The target is a DUF2019 domain-containing protein from Agromyces badenianii.

Target sequence: MAQDVEELVAQYRDLLVQRSMESARPSVANKLFDRNHAIHKILRESDEGRRAISGLMDDDVDAVRLAAAVHTLQWDPVAAERVLEDIETGPGLVAFDAKWTLREYRDGNLNLDW

Starting nanobody sequence: QVQLVESGGGLVQAGGSLKVSCAASGRTLSINFMAWFRQAPGKEREFVSGITRGGKTFYADSVKGRFTISRDNTKNTVSLQMDSLKPEDTAVYYCAADTRSRGVYIFDTDSLYWGQGTQVTVSS

Backbone model:
Amino acid sequence: MAQDVEELVAQYRDLLVQRSMESARPSVANKLFDRNHAIHKILRESDEGRRAISGLMDDDVDAVRLAAAVHTLQWDPVAAERVLEDIETGPGLVAFDAKWTLREYRDGNLNLDW
Amino acid sequence: QVQLVESGGGLVQAGGSLKVSCAASGRTLSINFMAWFRQAPGKEREFVSGITRGGKTFYADSVKGRFTISRDNTKNTVSLQMDSLKPEDTAVYYCAADTRSRGVYIFDTDSLYWGQGTQVTVSS
């Protein structure tokens, strides 16, 4: 079980890295999103899986940090909000995604349970 | 797949108005959110305005009260009415569409379909 979590979080991370390289091909990026979301749904069901996702908020790739923070809003919103606030201070569309996510979360508009 | 084509850009004097439009084609029933972004030379692309299928609208602070987004679902078009234009509004305006499934108000720009853009130039 612990070995399975380590393998799943590695796949979770690798899919996010791959997806960040596919912004010019949205249909490919969306398929990678779906695969990452399927792994997220498995990991979020256990404390070990949740901690594994949340550990990725310290990753050196901003796309990985962003996704991990968005998912961590479900179980540790204080830590997730701090990471999203940090990401939104940076450049580029990843900063906009973080800003949008925080606004929608704080307004009660995010459905994270899907 | 979804294809997006922008139109309506041009040159306008400061204080003037311009309307840009975006026509969507392809698998348009999958479009849940449409938005306008803009990019000035040497700057990052930035969000301007968005609208959900249900008609909920969003605006960047810099354009609130001056810009109005609207959507015609029968023609699969989204339009941006831009009033009280300033030279700072000069940019290429890009239409974007989000086709992700239910429950995704998480904005993820890596998954958006983009148009080719239309130039808006505001002279002083």
């Amino acid at each position: 079980m612990a070995q399975d979590v380590e393998e799943l979080v590695a796949q979770y991370r690798d899919l996010l890295v791959q997806r960040s390289m596919e912004s010019a091909r949205p249909s490919v990026a969306n398929k990678l999103f779906d695969r990452n979301h399927a792994i997220h749904k498995i990991l979020r069901e256990s404390d070990e899986g949740r901690r594994a996702i949340s550990g990725l908020m310290d990753d050196d790739v901003d796309a990985v940090r962003l996704a991990a923070a968005v998912h961590t809003l479900q179980w540790d919103p204080v830590a997730a909000e701090r990471v999203l606030e940090d990401i939104e201070t940076g450049p580029g569309l990843v900063a906009f995604d973080a800003k949008w996510t925080l606004r929608e979360y704080r307004d009660g508009n995010l459905n994270l349970d899907w | 797949q979804v294809q997006l084509v922008e139109s309506g850009g041009g040159l306008v004097q400061a204080g003037g108005s311009l309307k840009v439009s975006c026509a969507a084609s392809g698998r348009t029933l999958s479009i849940n959110f449409m938005a306008w972004f803009r990019q000035a030379p040497g700057k990052e692309r930035e969000f301007v305005s968005g609208i959900t299928r249900g008609g909920k609208t969003f605006y960047a602070d810099s354009v609130k009260g001056r810009f109005t987004i609207s959507r015609d679902n029968t023609k699969n078009t989204v339009s941006l009415q831009m009033d009280s234009l300033k030279p700072e509004d000069t940019a290429v305006y890009y239409c974007a569409a989000d086709t992700r499934s239910r429950g995704v108000y998480i904005f993820d720009t890596d998954s958006l379909y983009w148009g080719q853009g239309t130039q808006v130039t505001v002279s002083s």

All structures and binding effects here are computed predictions; none is measured.

## Mutant 1

Binder S111 hydrogen-bonds to target R19 and N30, while binder Y105 only grazes the target and S101 has no stable contact. Is the S101->W, Y105->R, S111->V mutant predicted to strengthen or weaken binding?

Result: Predicted to weaken it greatly, so the starting design remains the parent, the best so far. No reliable bound arrangement emerges. Valine cannot make serine's side-chain hydrogen bonds, which may contribute.

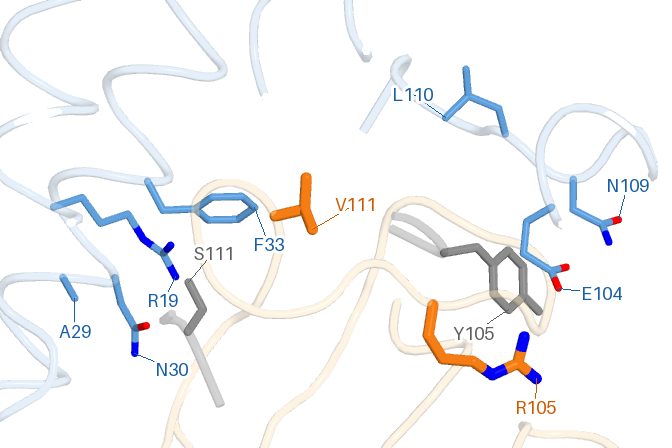
Y105->R and S111->V near target R19, N30 and E104, with old side chains gray, new ones orange and target residues blue. Dashes in these pictures mark polar contacts in a single prediction; the text goes by what most predictions agree on, which may be fewer bonds.

## Mutant 2

Binder F33 rests on target W100, binder F107 on target F96 and W100, and binder Y113 on target P26. How should F33->M, F107->Y, Y113->N rank against the parent?

Result: Below it in predicted binding. In the binder, Y107 and N113 keep the old contacts and Y107 adds target E104, but M33 has no lasting partner. Losing the ring against target W100 is a plausible cause.

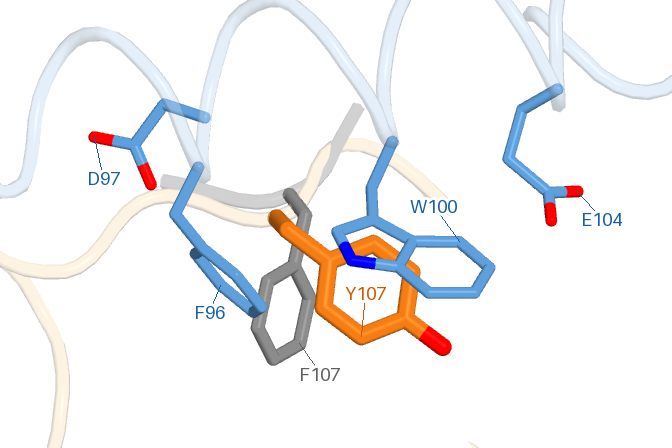
F107->Y beside target F96, W100 and E104.

## Mutant 3

Binder F33 touches target W100, binder T99 skims target N30, and binder S111 bonds to target R19 and N30. Would you expect F33->Y, T99->I, S111->E to help engagement?

Result: No, they are expected to hinder it severely. The binder cannot be placed with confidence, so contacts offer no explanation.

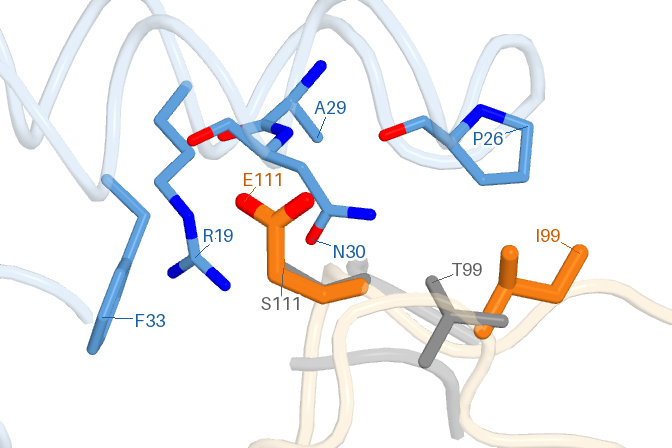
S111->E and T99->I laid onto the parent's pose, near target R19 and N30.

## Mutant 4

Binder G103 makes a backbone hydrogen bond to target W114, binder D110 brushes the region around target R19, and binder Y113 lies on target P26. Does G103->L, D110->N, Y113->K retain, exceed or fall short of the parent's binding?

Result: It is predicted to fall far short, with no dependable pose. The CDR3 loop may need glycine's flexibility at 103, though that replacement is not isolated.

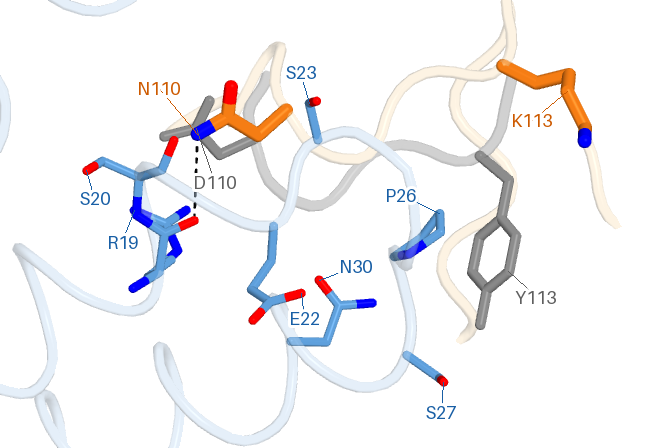
D110->N and Y113->K near target R19, S23 and P26.

## Mutant 5

In CDR3, binder V104 touches target W114, and binder F107 touches target F96 and W100. Which direction does binding move with V104->Y and F107->L?

Result: Upward, by prediction, and this mutant becomes the parent. Binder L107 keeps both aromatic partners, Y104 has no steady contact, and binder Y105 now meets target E104. Leucine may let the loop settle better, but either replacement could be responsible.

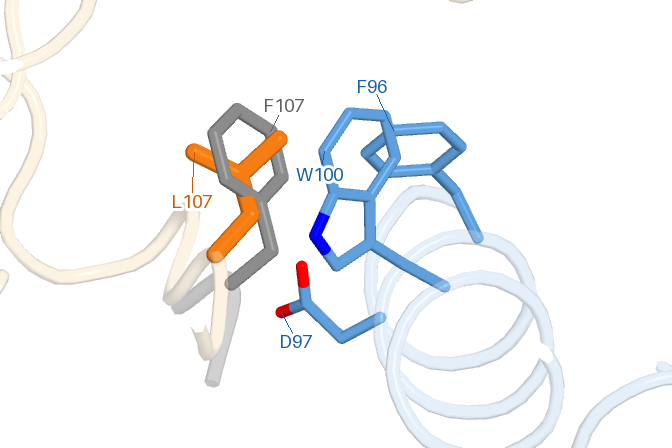
F107->L beside target F96, D97 and W100.

## Mutant 6

Binder K56 barely reaches target N109, binder L107 sits against target F96 and W100, and binder D110 grazes target R19. Do K56->R, L107->I and D110->T bring about stronger binding?

Result: No; predicted binding roughly matches the parent, which is kept. Binder R56 forms a salt bridge with target E104, binder I107 keeps both contacts, and binder T110 leans on target R19. Added contacts need not bring a net gain.

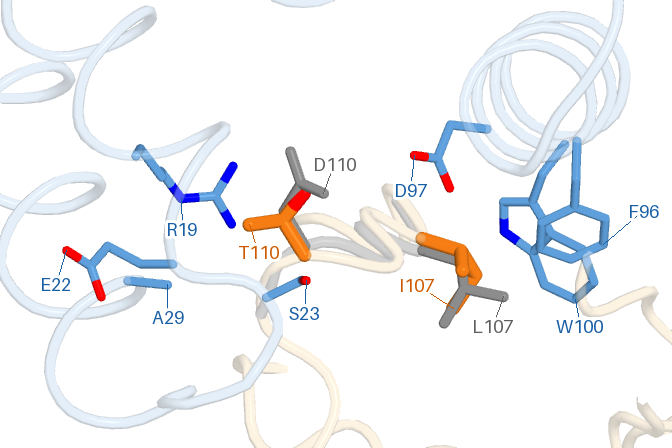
D110->T and L107->I near target R19, F96 and W100.

## Mutant 7

Binder F58 contacts target W100 and R103, and binder R100 contacts target N30. Binder D108 pairs with target R19 but lies near the like-charged target D97. Is F58->L, R100->Y, D108->L predicted to strengthen or weaken binding?

Result: Predicted to strengthen it, and all three replacements carry forward. Binder L58 keeps its partners. Binder Y100 spreads over target N30, F33 and D34, hydrogen-bonding to D34. Binder L108 meets target F96 and makes a backbone hydrogen bond to target D97, while binder L107 leaves target F96 and W100. Relief of acidic repulsion and broader packing probably outweigh the lost salt bridge.

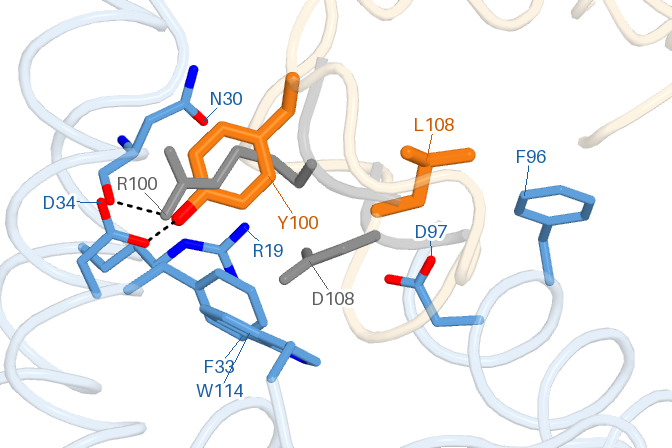
R100->Y and D108->L among target F33, D34, F96 and D97.

## Mutant 8

Binder T52 touches target W100, binder Y100 bonds to target D34, and binder Y104 now rests on target N111 and W114. How should T52->H, Y100->K, Y104->F rank against the parent?

Result: Below it in computed binding. Binder H52 keeps its contact, but K100 reaches only target N30 and F33. Binder F104 moves to target W100, which loses its backbone hydrogen bond with binder Y105. The tyrosines may help hold CDR3 in place.

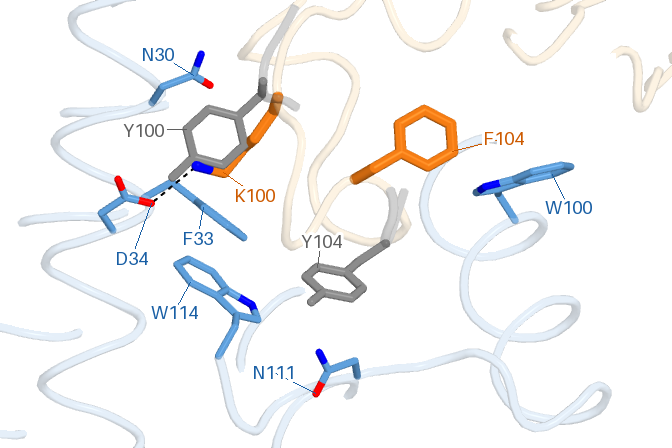
Y100->K and Y104->F near target D34, W100 and W114.

## Mutant 9

Binder F33 lies against target F96 and W100, while binder L112 skims target S23 and P26, and binder Y113 covers that proline. Would you expect F33->Y, L112->I, Y113->T to help engagement?

Result: No, they are predicted to hinder it badly, and no trustworthy pose results. An added hydroxyl may be hard to bury against the target's aromatic rings, though the other replacements could matter as much.

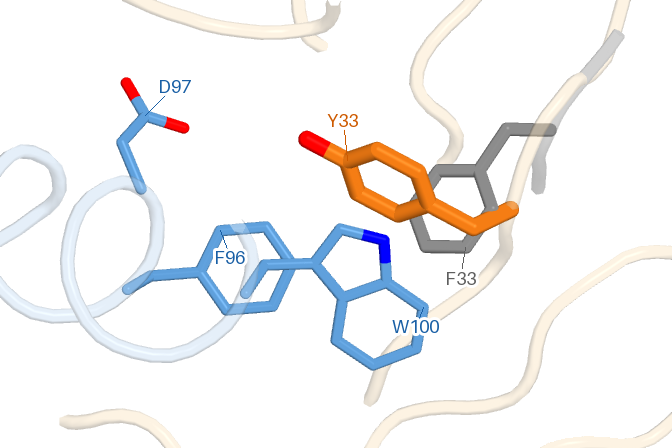
F33->Y beside target F96, D97 and W100.

## Mutant 10

Binder L58 touches target W100 and R103, and binder Y113 touches target P26. Binder L107 now nestles among target F33, L66 and A67, with a backbone hydrogen bond to target R19. Does L58->G, L107->A, Y113->F retain, exceed or fall short of the parent's binding?

Result: It falls short in the prediction. Binder F113 preserves the proline contact, but G58 and A107 hardly reach the target. Trimming the leucines probably leaves nonpolar surface uncovered.

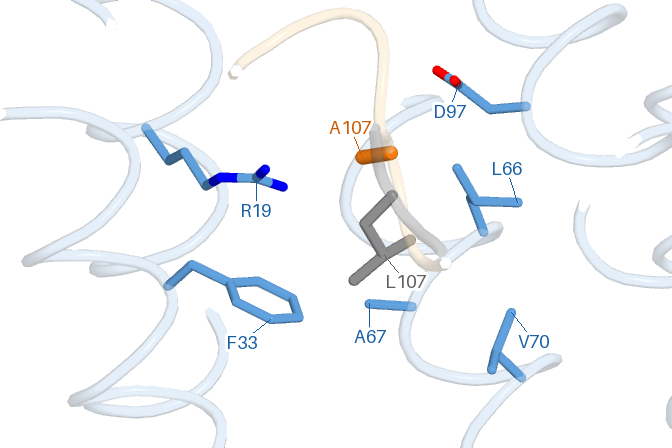
L107->A near target F33, L66 and A67.

## Mutant 11

Binder T52 and Y105 touch target W100. Binder T109 contacts target L93, F96 and D97, hydrogen-bonding to D97 through both side chain and backbone. Which direction does binding move with T52->E, Y105->N, T109->I?

Result: Nowhere much; predicted binding stays about flat and the parent stands. Binder E52 keeps its contact but approaches the like-charged target E104. Binder N105 and I109 retain backbone hydrogen bonds, while S111 loses its bonds to target R19 and N30. The hydroxyl at binder 109 appears dispensable.

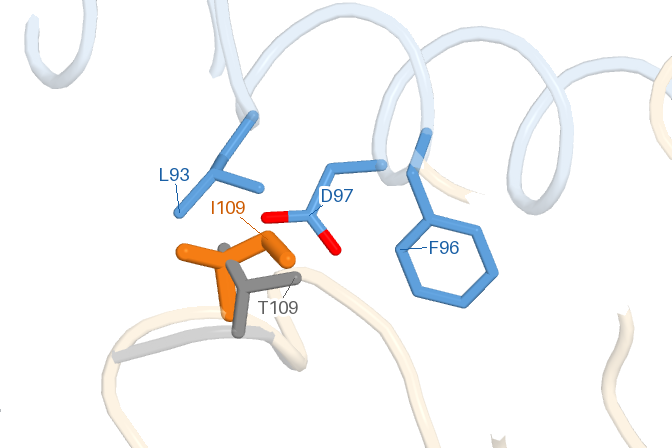
T109->I beside target L93, F96 and D97.

## Mutant 12

Binder N32, in CDR1, has no stable contact. Binder Y105 packs against target W100 and makes a backbone hydrogen bond to it, and binder T109 sits on target L93, F96 and D97. Do N32->P, Y105->R and T109->A bring about stronger binding?

Result: Yes, much stronger binding is predicted, making this the new parent. Binder R105 keeps the backbone bond and adds a hydrogen bond to target N30, despite the positive target R19 nearby. Binder A109 retains target L93 and the backbone bond to D97. Binder Y104 gains hydrogen bonds to target E104 and the backbone of target N109. This polar network may secure CDR3, and P32, still without steady contact, may stiffen CDR1; their shares cannot be separated.

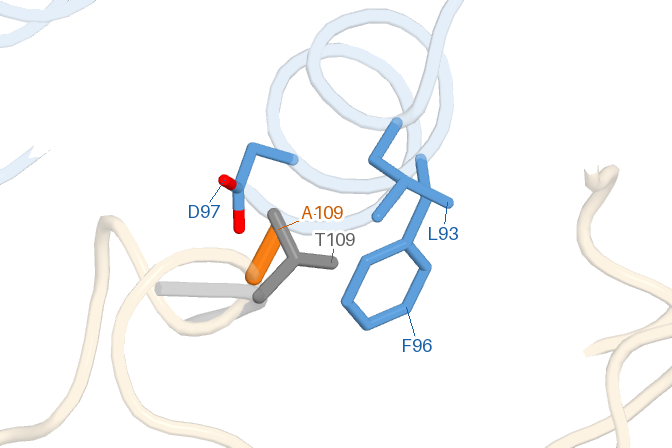
T109->A beside target L93, F96 and D97.

## Mutant 13

Besides making those hydrogen bonds, binder Y104 lies along target N109, L110, N111 and W114. Binder L112 grazes target P26, and binder Y113 rests on it. How should Y104->S, L112->G, Y113->G rank against the parent?

Result: Far below it in modelled binding. The pose shifts, leaving binder S104 and G112 with faint contacts and G113 with nothing steady. A new salt bridge from binder R105 to target D97 apparently cannot offset the lost aromatic packing.

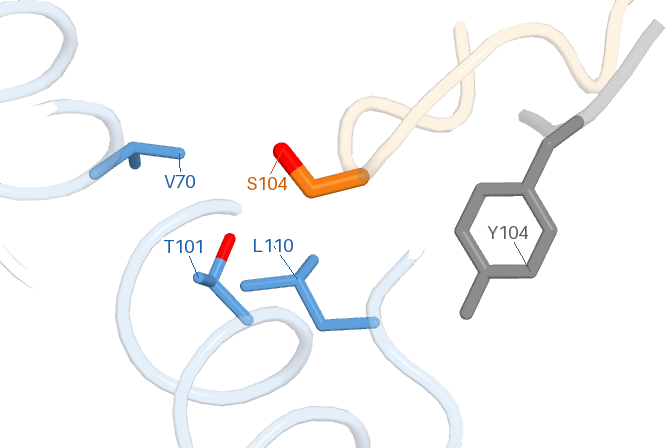
Y104->S near target V70, T101 and L110, with the parent laid onto the new pose.

## Mutant 14

Binder Y59 and G103 lightly touch target K99 and W114, respectively, and binder L107 sits among target F33, L66 and A67. Would you expect Y59->F, G103->R, L107->P to help engagement?

Result: No, they are expected to hinder it greatly. Binder F59 stays peripheral and R103 meets target W114, but binder P107 moves to target F96 and W100. Gaining a proline and losing a glycine probably reshape the loop.

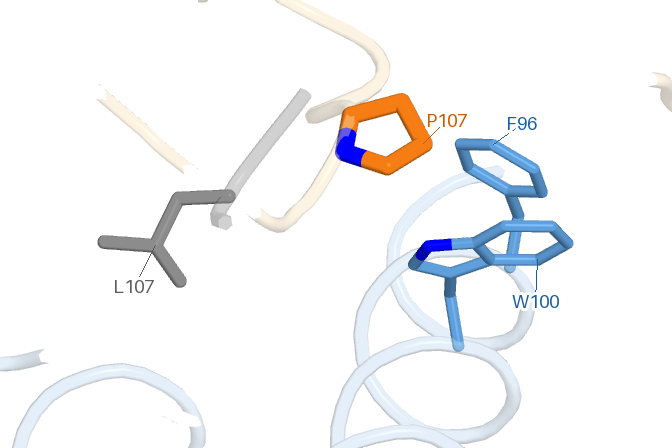
L107->P near target F96 and W100, with the parent laid onto the new pose.

## Mutant 15

Binder F33 spans target F96 and W100, and binder L107 contacts target F33, L66 and A67. Does F33->L with L107->E retain, exceed or fall short of the parent's binding?

Result: It is computed to fall far short. Binder L33 loses target F96. Binder E107 gains a salt bridge with target R19 and a hydrogen bond to the backbone of target A67, but loses target F33. Binder Y104 also loses both hydrogen bonds. Burying a charge in this largely nonpolar site may cost more than the new bonds repay.

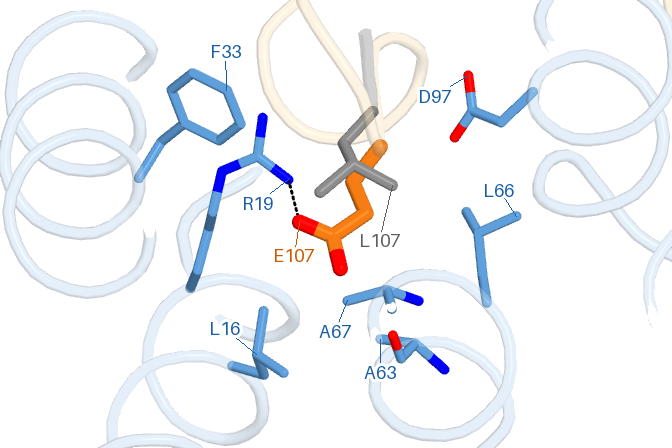
L107->E among target R19, F33, L66 and A67.

## Mutant 16

Binder T57 makes a backbone hydrogen bond to target R103, binder Y100 covers target N30, F33, D34 and W114, and binder L108 touches target F96 and W100. Which direction does binding move with T57->E, Y100->R, L108->M?

Result: Downward, by prediction. Binder M108 preserves leucine's contacts, but E57 loses the backbone bond. Binder R100 packs only against target N30 and sits near the positive target R19. Like lysine earlier, arginine seems a poor substitute for tyrosine's ring and hydroxyl.

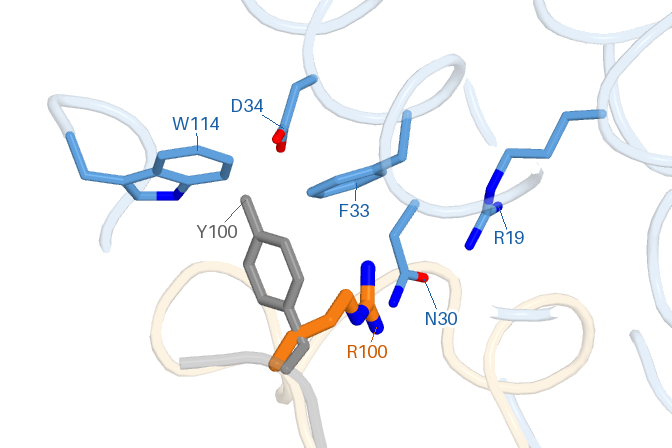
Y100->R near target R19, N30, F33 and D34.

## Mutant 17

Binder T57 and R105 make backbone hydrogen bonds to target R103 and W100, respectively, and R105 also bonds to target N30. Do T57->W and R105->Q bring about stronger binding?

Result: No, predicted binding weakens. Both backbone bonds survive, but the bond to target N30 disappears, as does a salt bridge between binder K56 and target D107. Glutamine may lack arginine's reach, or tryptophan may disturb CDR2.

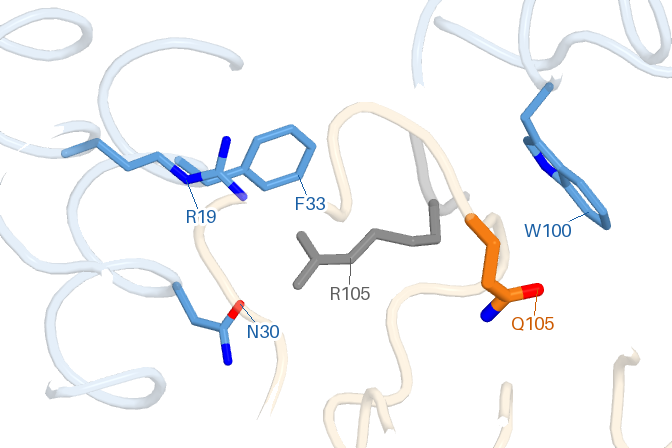
R105->Q near target R19, N30 and W100.

## Mutant 18

Binder L58 contacts target K99, W100 and R103, binder R102 forms a salt bridge with target D34, and binder R105 bonds to target N30 and W100. Is L58->Y, R102->N, R105->L predicted to strengthen or weaken binding?

Result: Predicted to weaken it sharply. The pose shifts: binder Y58 keeps only target W100, binder N102 has no stable partner, and binder L105 lies on target W100 and E104 without hydrogen bonds. The arginines probably help tether CDR3 to the helix bearing target N30 and D34.

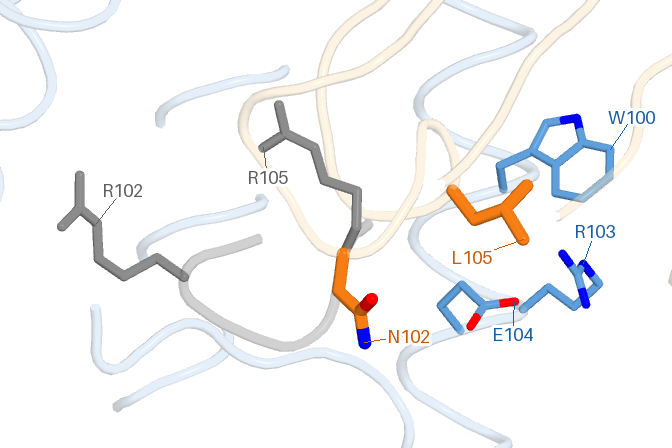
R105->L and R102->N with target W100, R103 and E104, the parent laid onto the new pose.

## Mutant 19

Binder F33 touches target F96 and W100, binder L107 touches target F33, L66 and A67, and binder S111 bonds to target R19 and N30. How should F33->I, L107->F, S111->N rank against the parent?

Result: Far below it in predicted binding. Binder F107 keeps leucine's contacts, but I33 loses target F96, and binder N111 trades both hydrogen bonds for contact with target A29. Those losses may contribute, although mutant 11 tolerates losing the same bonds.

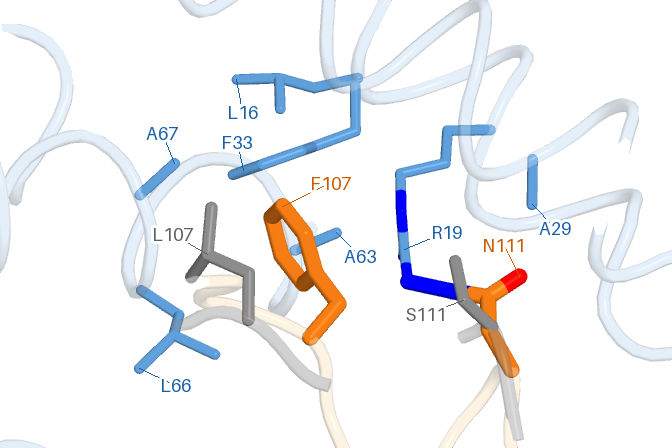
L107->F and S111->N near target R19, A29, F33 and L66.

## Which design ranks best?

Mutant 12 does, with predicted binding far above the start and a confidently modelled interface. It carries N32->P, F58->L, R100->Y, V104->Y, Y105->R, F107->L, D108->L and T109->A.

Final sequence: QVQLVESGGGLVQAGGSLKVSCAASGRTLSIPFMAWFRQAPGKEREFVSGITRGGKTLYADSVKGRFTISRDNTKNTVSLQMDSLKPEDTAVYYCAADTYSRGYRILLADSLYWGQGTQVTVSS

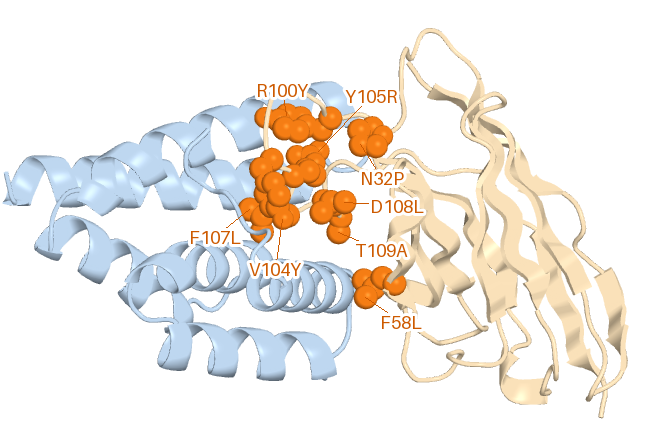
The final complex, with the target pale blue, the binder pale orange and side chains that differ from the start as orange spheres.

## What does this target want from a binder?

The predictions favor nonpolar cover for target L93, F96 and W100, supplied by binder F33, F37, F47, L58, L108 and A109. They also favor leucine at binder 107, against target F33, L66 and A67.

Around this core, they favor side chains that make polar bonds: tyrosine at binder 100 for target D34, tyrosine at binder 104 for target E104 and the adjoining loop, and arginines at binder 102 and 105 for target D34 and N30. Small, polar binder S111 and the Y113 ring on target P26 are worth keeping.

The predictions disfavor an acid at binder 108 beside target D97, a positive charge at binder 100, and alanine, proline or glutamate at binder 107. Every mutant that replaces binder F33, G103, S111 or Y113 ranks lower. Because replacements always come in groups, each of these preferences is an inference.